# Editing an antibody against small nuclear ribonucleoprotein G

Target, small nuclear ribonucleoprotein G from Boreoeutheria: MSKAHPPELKKFMDKKLSLKLNGGRHVQGILRGFDPFMNLVIDECVEMANSGQQNNIGMVVIRGNSIIMLEALERV

Starting antibody Fv: VH: QVQLVQSGAEVKKPGASVKVSCKASGYSLKFSYINWVRQAPGQGLEWMGEIFFVLGSPYYDEKFQGRVTMTRDTSISTAYMELSRLRSDDTAVYYCAREKSINGDGYAYWGQGTTVTVSS VL: DIQMTQSPSFLSASVGDRVTITCRASQSIEDFLAWYQQKPEKAPKRLIYKASTLQSGVPSRFSGSGSGTEFTLTISSLQPEDFATYYCQQYSGLPITFGQGTKLEIK

Modelled complex:
Amino acid sequence: MSKAHPPELKKFMDKKLSLKLNGGRHVQGILRGFDPFMNLVIDECVEMANSGQQNNIGMVVIRGNSIIMLEALERV
Amino acid sequence: QVQLVQSGAEVKKPGASVKVSCKASGYSLKFSYINWVRQAPGQGLEWMGEIFFVLGSPYYDEKFQGRVTMTRDTSISTAYMELSRLRSDDTAVYYCAREKSINGDGYAYWGQGTTVTVSS
Amino acid sequence: DIQMTQSPSFLSASVGDRVTITCRASQSIEDFLAWYQQKPEKAPKRLIYKASTLQSGVPSRFSGSGSGTEFTLTISSLQPEDFATYYCQQYSGLPITFGQGTKLEIK
């Protein structure tokens, strides 16, 4: 799990991210904000199924302790 | 454009608390960080903390930890800063300032300031 | 904490002068630096962000430069309305910190 300091997350603001979550879940979306505990507000969130199916979820809060891996899909 | 309007001046005695409000109009604060900055007479700017408006999660400067509480009410687009156990050196102008979460590049918008005077 | 040190603390200059104010960070802040102008009894106004990007509506005589630990604010030809106190601010890390300020006075 990447536990980023607030400055590291700040450079990802408004960037499309890929998030690997607990339980093998994978979502993508745009970072709109975060708090000191790495809870993230993700906009235009899409769940990526193993089959390649994409499920639109909209705007969600991702709990920091659920994040296994965080990766920018755009240059930061 | 975002306009930040703060509550009026306060005169307090040592040991009391003060709660300053900061109401936004003209734009959504949802993805904004609202920051509180104070300035004692003749002194520079001193950052107190911030709150991420949508999550309500504050982060305080260590100097104020235990005495400051930052909250917000999303229904009326208002942020609050409460400082307790006031001392004479808490006399200052208190500003709210908005960091735009999109491109969060310093404070484009500031409230007009709230003068808090702490005297016996 | 990232400490910001401005120099000079006071500057006396004449209308038309070129003025330079320096801000130094205790550690690299990349380009996460803003400059503010504050006049007496007024809230600060942002002039520059991201070290060198001019805020919309700010006159082009203002410019910013630098990255890492050393930054400058330059006023190329000082005007009467530019006499104020100037602050730098780092927003690379928490807590957010400001320089101590530079008071620019008329000579």
């Amino acid at each position: 799990m990447s536990k980023a300091h607030p400055p590291e997350l700040k450079k990802f603001m408004d960037k499309k991210l890929s998030l690997k979550l607990n339980g093998g879940r994978h979502v993508q979306g745009i970072l709109r904000g975060f708090d000191p505990f790495m809870n993230l507000v993700i906009d235009e969130c899409v769940e990526m199924a193993n089959s390649g199916q994409q499920n639109n979820i909209g705007m969600v809060v991702i709990r920091g302790n659920s994040i296994i891996m965080l990766e920018a899909l755009e240059r930061v | 454009q975002v306009q930040l309007v703060q509550s009026g001046a306060e005169v307090k005695k040592p040991g009391a608390s003060v709660k300053v409000s900061c109401k936004a109009s003209g734009y959504s604060l949802k993805f904004s960080y609202i920051n509180w900055v104070r300035q004692a007479p003749g002194q520079g700017l001193e950052w107190m903390g911030e709150i991420f408006f949508v999550l309500g999660s504050p982060y305080y400067d260590e100097k104020f930890q235990g005495r400051v509480t930052m909250t917000r009410d999303t229904s009326i687009s208002t942020a609050y800063m409460e400082l307790s156990r006031l001392r004479s050196d808490d006399t200052a102008v208190y500003y709210c300032a908005r960091e735009k979460s999109i491109n969060g590049d310093g404070y484009a918008y500031w409230g007009q300031g709230t003068t808090v005077t702490v005297s016996s | 904490d990232i400490q910001m040190t401005q120099s000079p603390s006071f500057l006396s200059a004449s209308v038309g002068d070129r003025v330079t104010i320096t801000c130094r960070a205790s550690q690299s802040i990349e380009d996460f630096l803003a400059w503010y102008q504050q006049k007496p009894e007024k809230a600060p106004k942002r002039l520059i962000y991201k070290a060198s990007t001019l805020q919309s509506g700010v006159p082009s005589r203002f410019s910013g430069s630098g990255s890492g630990t050393e930054f400058t604010l330059t006023i190329s030809s000082l005007q009467p309305e530019d006499f104020a106190t100037y602050y730098c601010q780092q927003y690379s890390g928490l807590p957010i910190t400001f320089g101590q300020g530079t008071k620019l006075e008329i000579k």

The site on the target spans helix residues P6, P7, K10 and K11, strand residues D14, R32, G33, F34, D35, M38, V41, D43 and V61, and loop residues M13, P36 and M59. Numbering runs sequentially along each chain. All structures and binding changes here are computed, with no measurement to confirm them.

## Heavy I102G and light S92I

What happens when heavy CDR3 loses an isoleucine and light CDR3 gains one? Heavy I102G with light S92I far outperforms the start in silico and becomes the best design so far. The start has no reliably modelled placement on the target, whereas now light I92 rests against target P7 and heavy G102 grazes target M13 and D14. Less crowding and a new nonpolar contact may both help, but their effects cannot be separated.

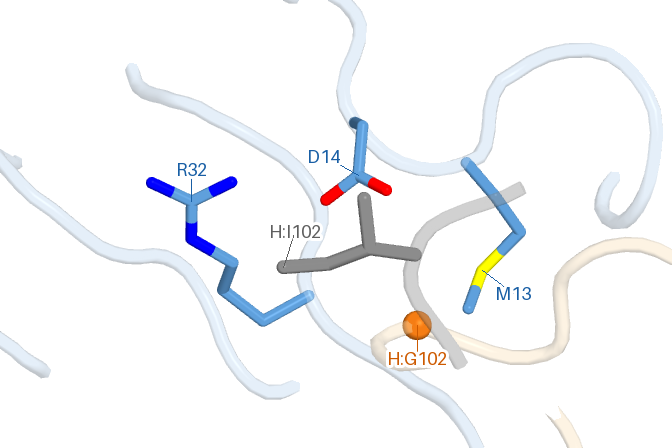
Heavy I102G, with the old residue gray, the new one orange and target M13, D14 and R32 blue. Here and below, any dashes link polar atoms that lie close in one sampled model; some don't hold up in repeat predictions, and the text doesn't count them.

## Light I92Y

How does an aromatic ring compare with that isoleucine? Light I92Y is predicted to be tolerated, making little difference, so I92 stays. Both side chains lie against target P7, suggesting that either nonpolar surface can cover the proline.

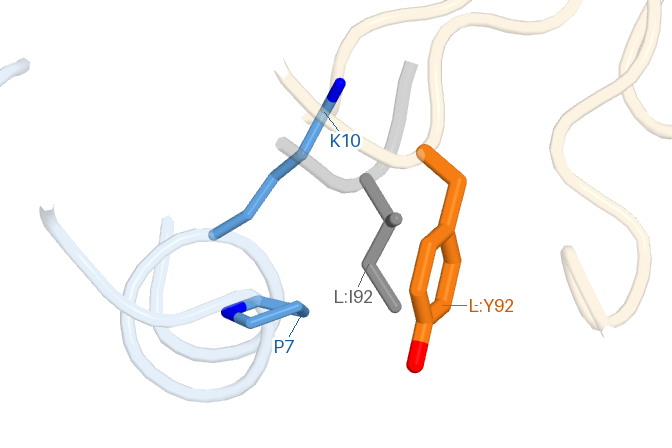
Light I92Y with target P7 and K10.

## Heavy Y33D

What if a tyrosine in heavy CDR1 becomes aspartate? Heavy Y33D comes out far behind in the prediction and is dropped. The tyrosine hydrogen-bonds to the backbone of target F34, while the mutant cannot be placed with confidence. A short, charged side chain probably cannot reproduce that bond.

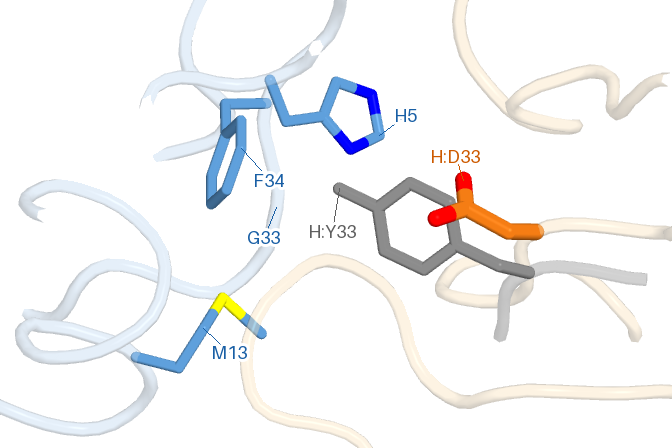
Heavy Y33D with target H5, M13, G33 and F34.

## Heavy V54L

What does an extra carbon do in heavy CDR2? Heavy V54L scores about level with the best design so far and is not kept. Leucine packs against target V41, which valine only brushes, and heavy E50 gains a salt bridge to target K10. Losses may offset this: packing disappears between heavy F31 and target V41, light F32 and target K10, and light I92 and target P7.

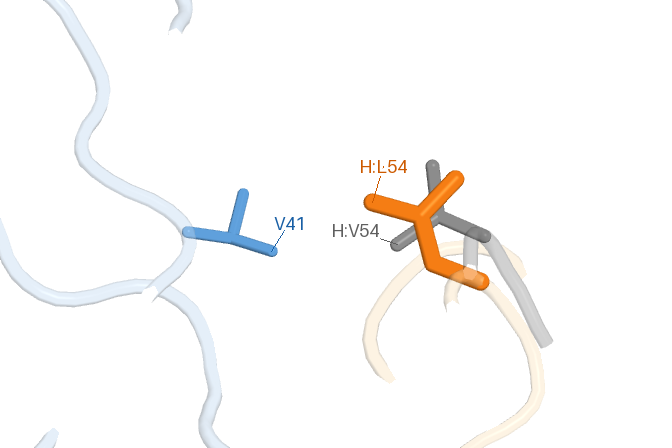
Heavy V54L with target V41.

## Light Y91L

How does leucine fare in place of a light CDR3 tyrosine? Light Y91L is computed to be favorable and is carried forward. Tyrosine hardly meets target K10, whereas the backbones of light L91 and heavy G102 now both hydrogen-bond to it. The smaller side chain may let the loops settle around the lysine.

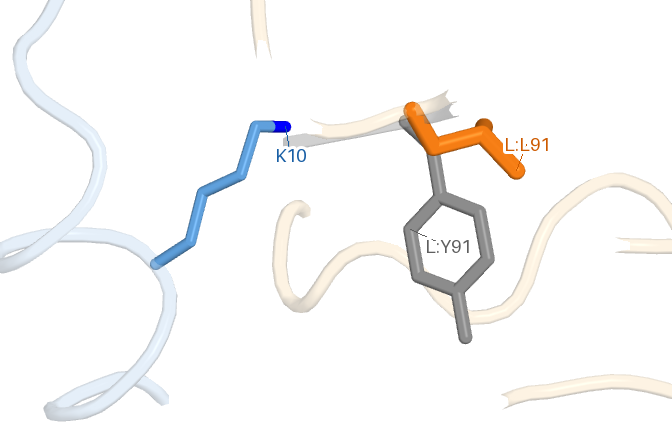
Light Y91L with target K10.

## Light F32T

What follows from swapping a light CDR1 ring for threonine? Light F32T scores far below the best design so far and is set aside. Phenylalanine lies against target K10 and K11, but threonine holds no consistent contact. Lysines have long hydrocarbon stems, which likely suit a broad ring better than a small polar group.

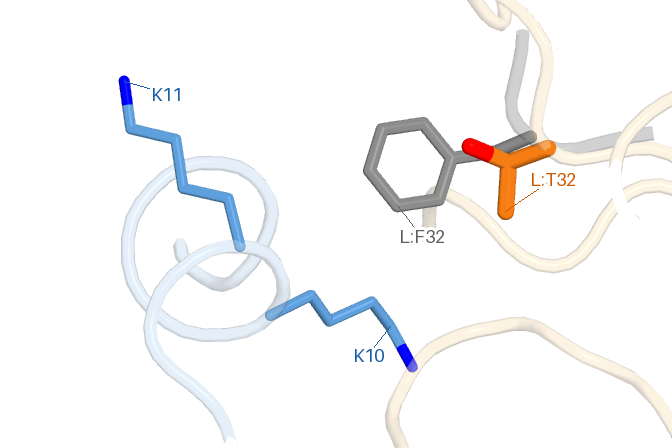
Light F32T with target K10 and K11.

## Heavy F31R and heavy N103G

What if one heavy loop gains a charge while another loses a side chain? Heavy F31R with N103G is predicted to be highly damaging, and neither edit is kept. Heavy F31 covers target R32, V41 and M59. Arginine forms a salt bridge with target D14 but retains only the contact with R32, a like charge. At heavy 103, packing against target M13 fades to glancing contact with K10 and M13. Heavy L55 gains target N39, while heavy G102 loses its bond to target K10. Lost packing and repulsion are plausible causes, though neither edit alone can be blamed.

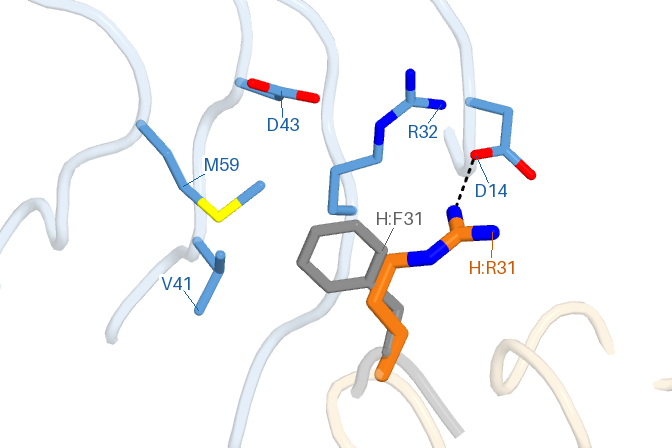
Heavy F31R with target D14, R32, V41, D43 and M59.

## Heavy N103L

What does a nonpolar side chain do at heavy 103? Heavy N103L underperforms in silico, so asparagine remains. Leucine extends the packing from target M13 to K10 and F34, but the bond from heavy G102 to target K10 disappears. The added contact may come at the expense of the loop's fit.

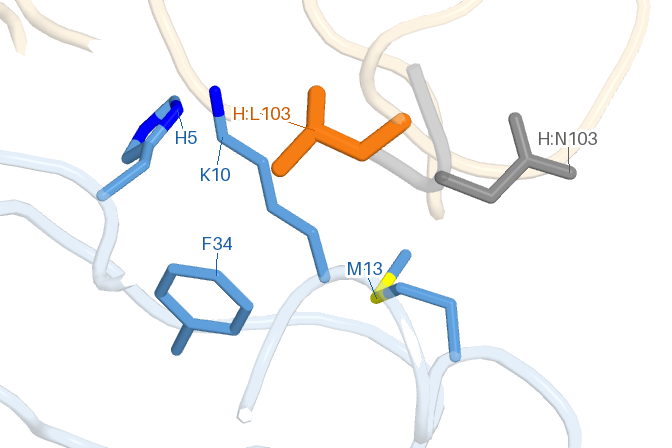
Heavy N103L with target H5, K10, M13 and F34.

## Heavy Y33L and heavy G104W

How does the design respond to removing one ring and adding another? Heavy Y33L with G104W is computed to be strongly unfavorable and is discarded. Beforehand, heavy Y33 bonds to the target F34 backbone and heavy G104 skims target K10. Afterwards, no dependable arrangement emerges. Leucine lacks the hydroxyl and tryptophan may crowd the loop, so either could be responsible.

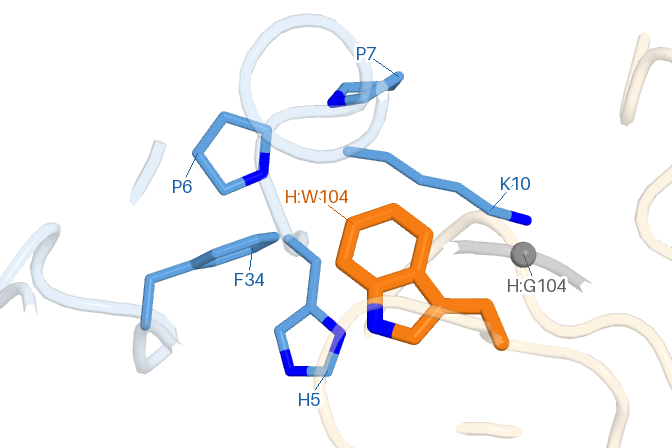
Heavy G104W with target H5, P6, P7, K10 and F34.

## Heavy K30N

What happens when a heavy CDR1 lysine becomes shorter and neutral? Heavy K30N comes out behind in the prediction, and lysine stays. Lysine leans on target M59, while asparagine finds no lasting partner, suggesting that length matters. Heavy G102 also loses its bond to target K10.

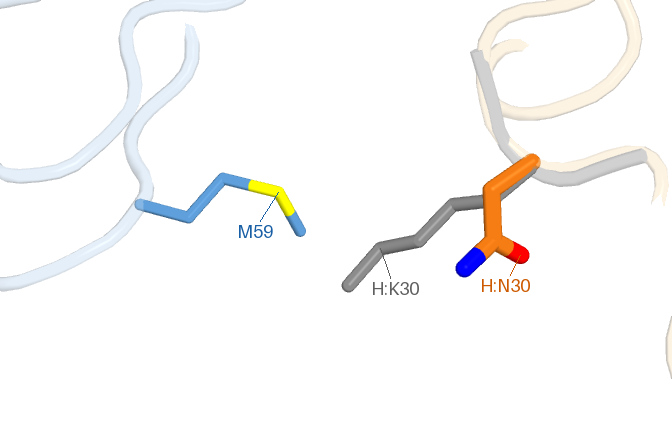
Heavy K30N with target M59.

## Heavy F52W

What is the effect of enlarging a heavy CDR2 ring? Heavy F52W scores far below the best design so far and is rejected. Tryptophan keeps phenylalanine's contacts with target G33, F34 and V41 and adds D35. However, heavy L55 and S57 stop packing against that aspartate, and S57 loses its hydrogen bond to it. The larger ring appears to displace useful neighbors.

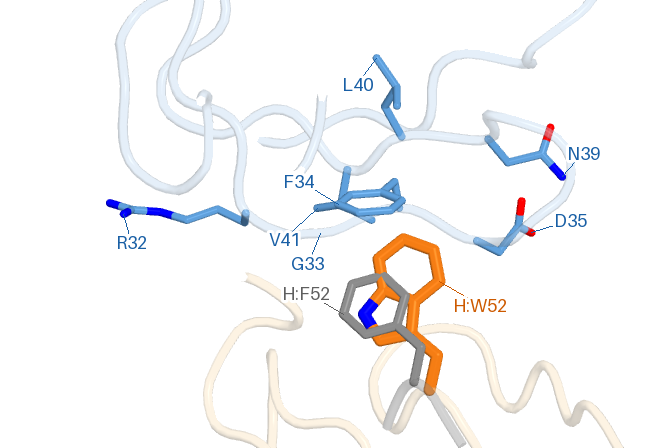
Heavy F52W with target residues including G33, F34, D35 and V41.

## Heavy G102F

What if heavy 102 carries phenylalanine? Heavy G102F underperforms by a wide margin in silico, so glycine is retained. The ring contacts target H5, K10, M13 and F34, but the backbone bond to K10 is gone. Bulk here may distort the loop, which also fits the poor showing of the start, with its isoleucine.

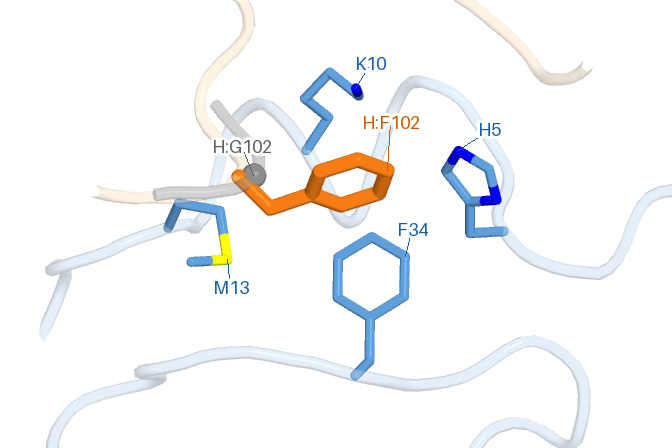
Heavy G102F with target H5, K10, M13 and F34.

## Heavy Y33W and light F32L

How does a mutant with an aromatic residue changed in each chain fare? Heavy Y33W with light F32L falls far behind in the prediction and is not adopted. Its placement is uncertain, so neither the heavy Y33 bond to target F34 nor the light F32 packing against target K10 and K11 has an evident replacement. Other single edits at both positions also fare badly, so either change could contribute.

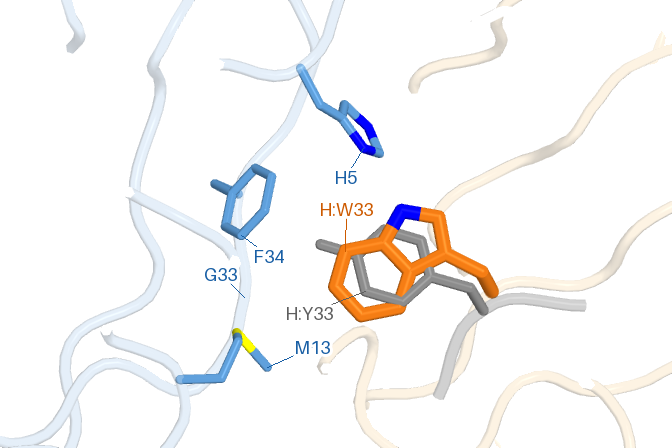
Heavy Y33W with target H5, M13, G33 and F34.

## Light P95L

What comes of replacing the light CDR3 proline? Light P95L is predicted to be advantageous and joins the best design so far. Neither residue steadily touches the target. Nearby, however, light F32 gains packing with target P7, light L94 with target P6, and the light G93 backbone bonds to target K10, while heavy G102 loses its own bond to that lysine. Releasing proline's constraint may let the loop fit more closely.

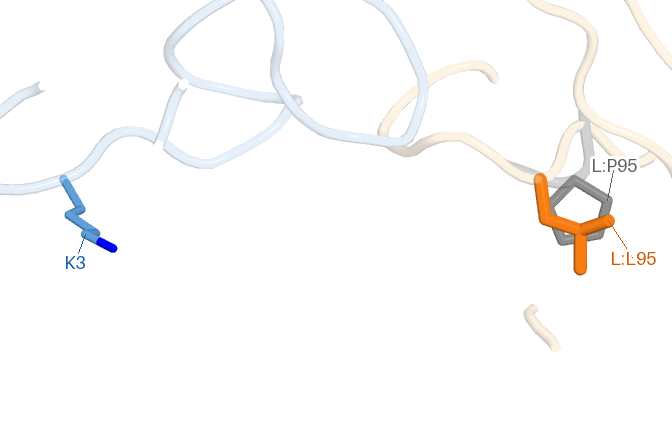
Light P95L with target K3.

## Heavy P58T and heavy S101R

What do threonine in heavy CDR2 and arginine in heavy CDR3 do together? Heavy P58T with S101R comes out roughly even in the prediction, leaving the best design so far unchanged. Either residue at heavy 58 only grazes target P36. At heavy 101, faint contact with target M13 and D14 gives way to a salt bridge with D14. The cost of stripping water from the charges may cancel their attraction, though the paired edits leave this uncertain.

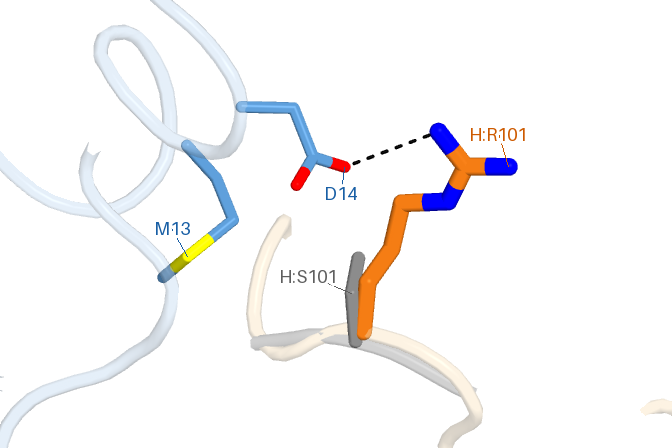
Heavy S101R with target M13 and D14.

## What this target wants from a binder

The overall best design carries heavy I102G and light Y91L, S92I and P95L, and far outperforms the start in silico, with a confidently modelled interface.

Its sequence: VH: QVQLVQSGAEVKKPGASVKVSCKASGYSLKFSYINWVRQAPGQGLEWMGEIFFVLGSPYYDEKFQGRVTMTRDTSISTAYMELSRLRSDDTAVYYCAREKSGNGDGYAYWGQGTTVTVSS VL: DIQMTQSPSFLSASVGDRVTITCRASQSIEDFLAWYQQKPEKAPKRLIYKASTLQSGVPSRFSGSGSGTEFTLTISSLQPEDFATYYCQQLIGLLITFGQGTKLEIK

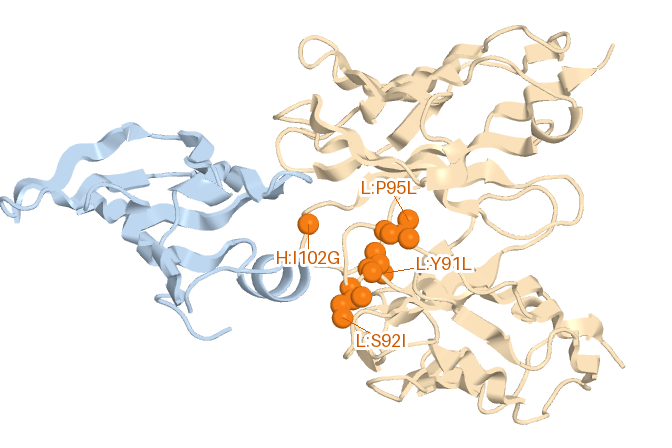
The whole final complex, with the target pale blue, the binder pale orange and side chains that differ from the start as orange spheres.

Across the target's strands and loops, the predictions favor phenylalanine at heavy 31 and 52 around target V41, a long side chain at heavy 30 against target M59, and hydrogen bonds from heavy Y33 to the target F34 backbone and from heavy S57 to target D35. Heavy L55 and Y59 add packing, and heavy CDR3 does best with G102 and N103.

Along the target's helix, they favor a ring at light 32, isoleucine or tyrosine at light 92, and leucine at light 91 and 95, with light CDR3 backbone groups holding target K10. Light E30 pairs with target K11, and light L94 rests on target P6, P36 and M38.

They disfavor replacing heavy Y33 or light F32, shortening heavy K30, and adding bulk at heavy 52, 102 or 103, where extra contacts come with the loss of existing ones.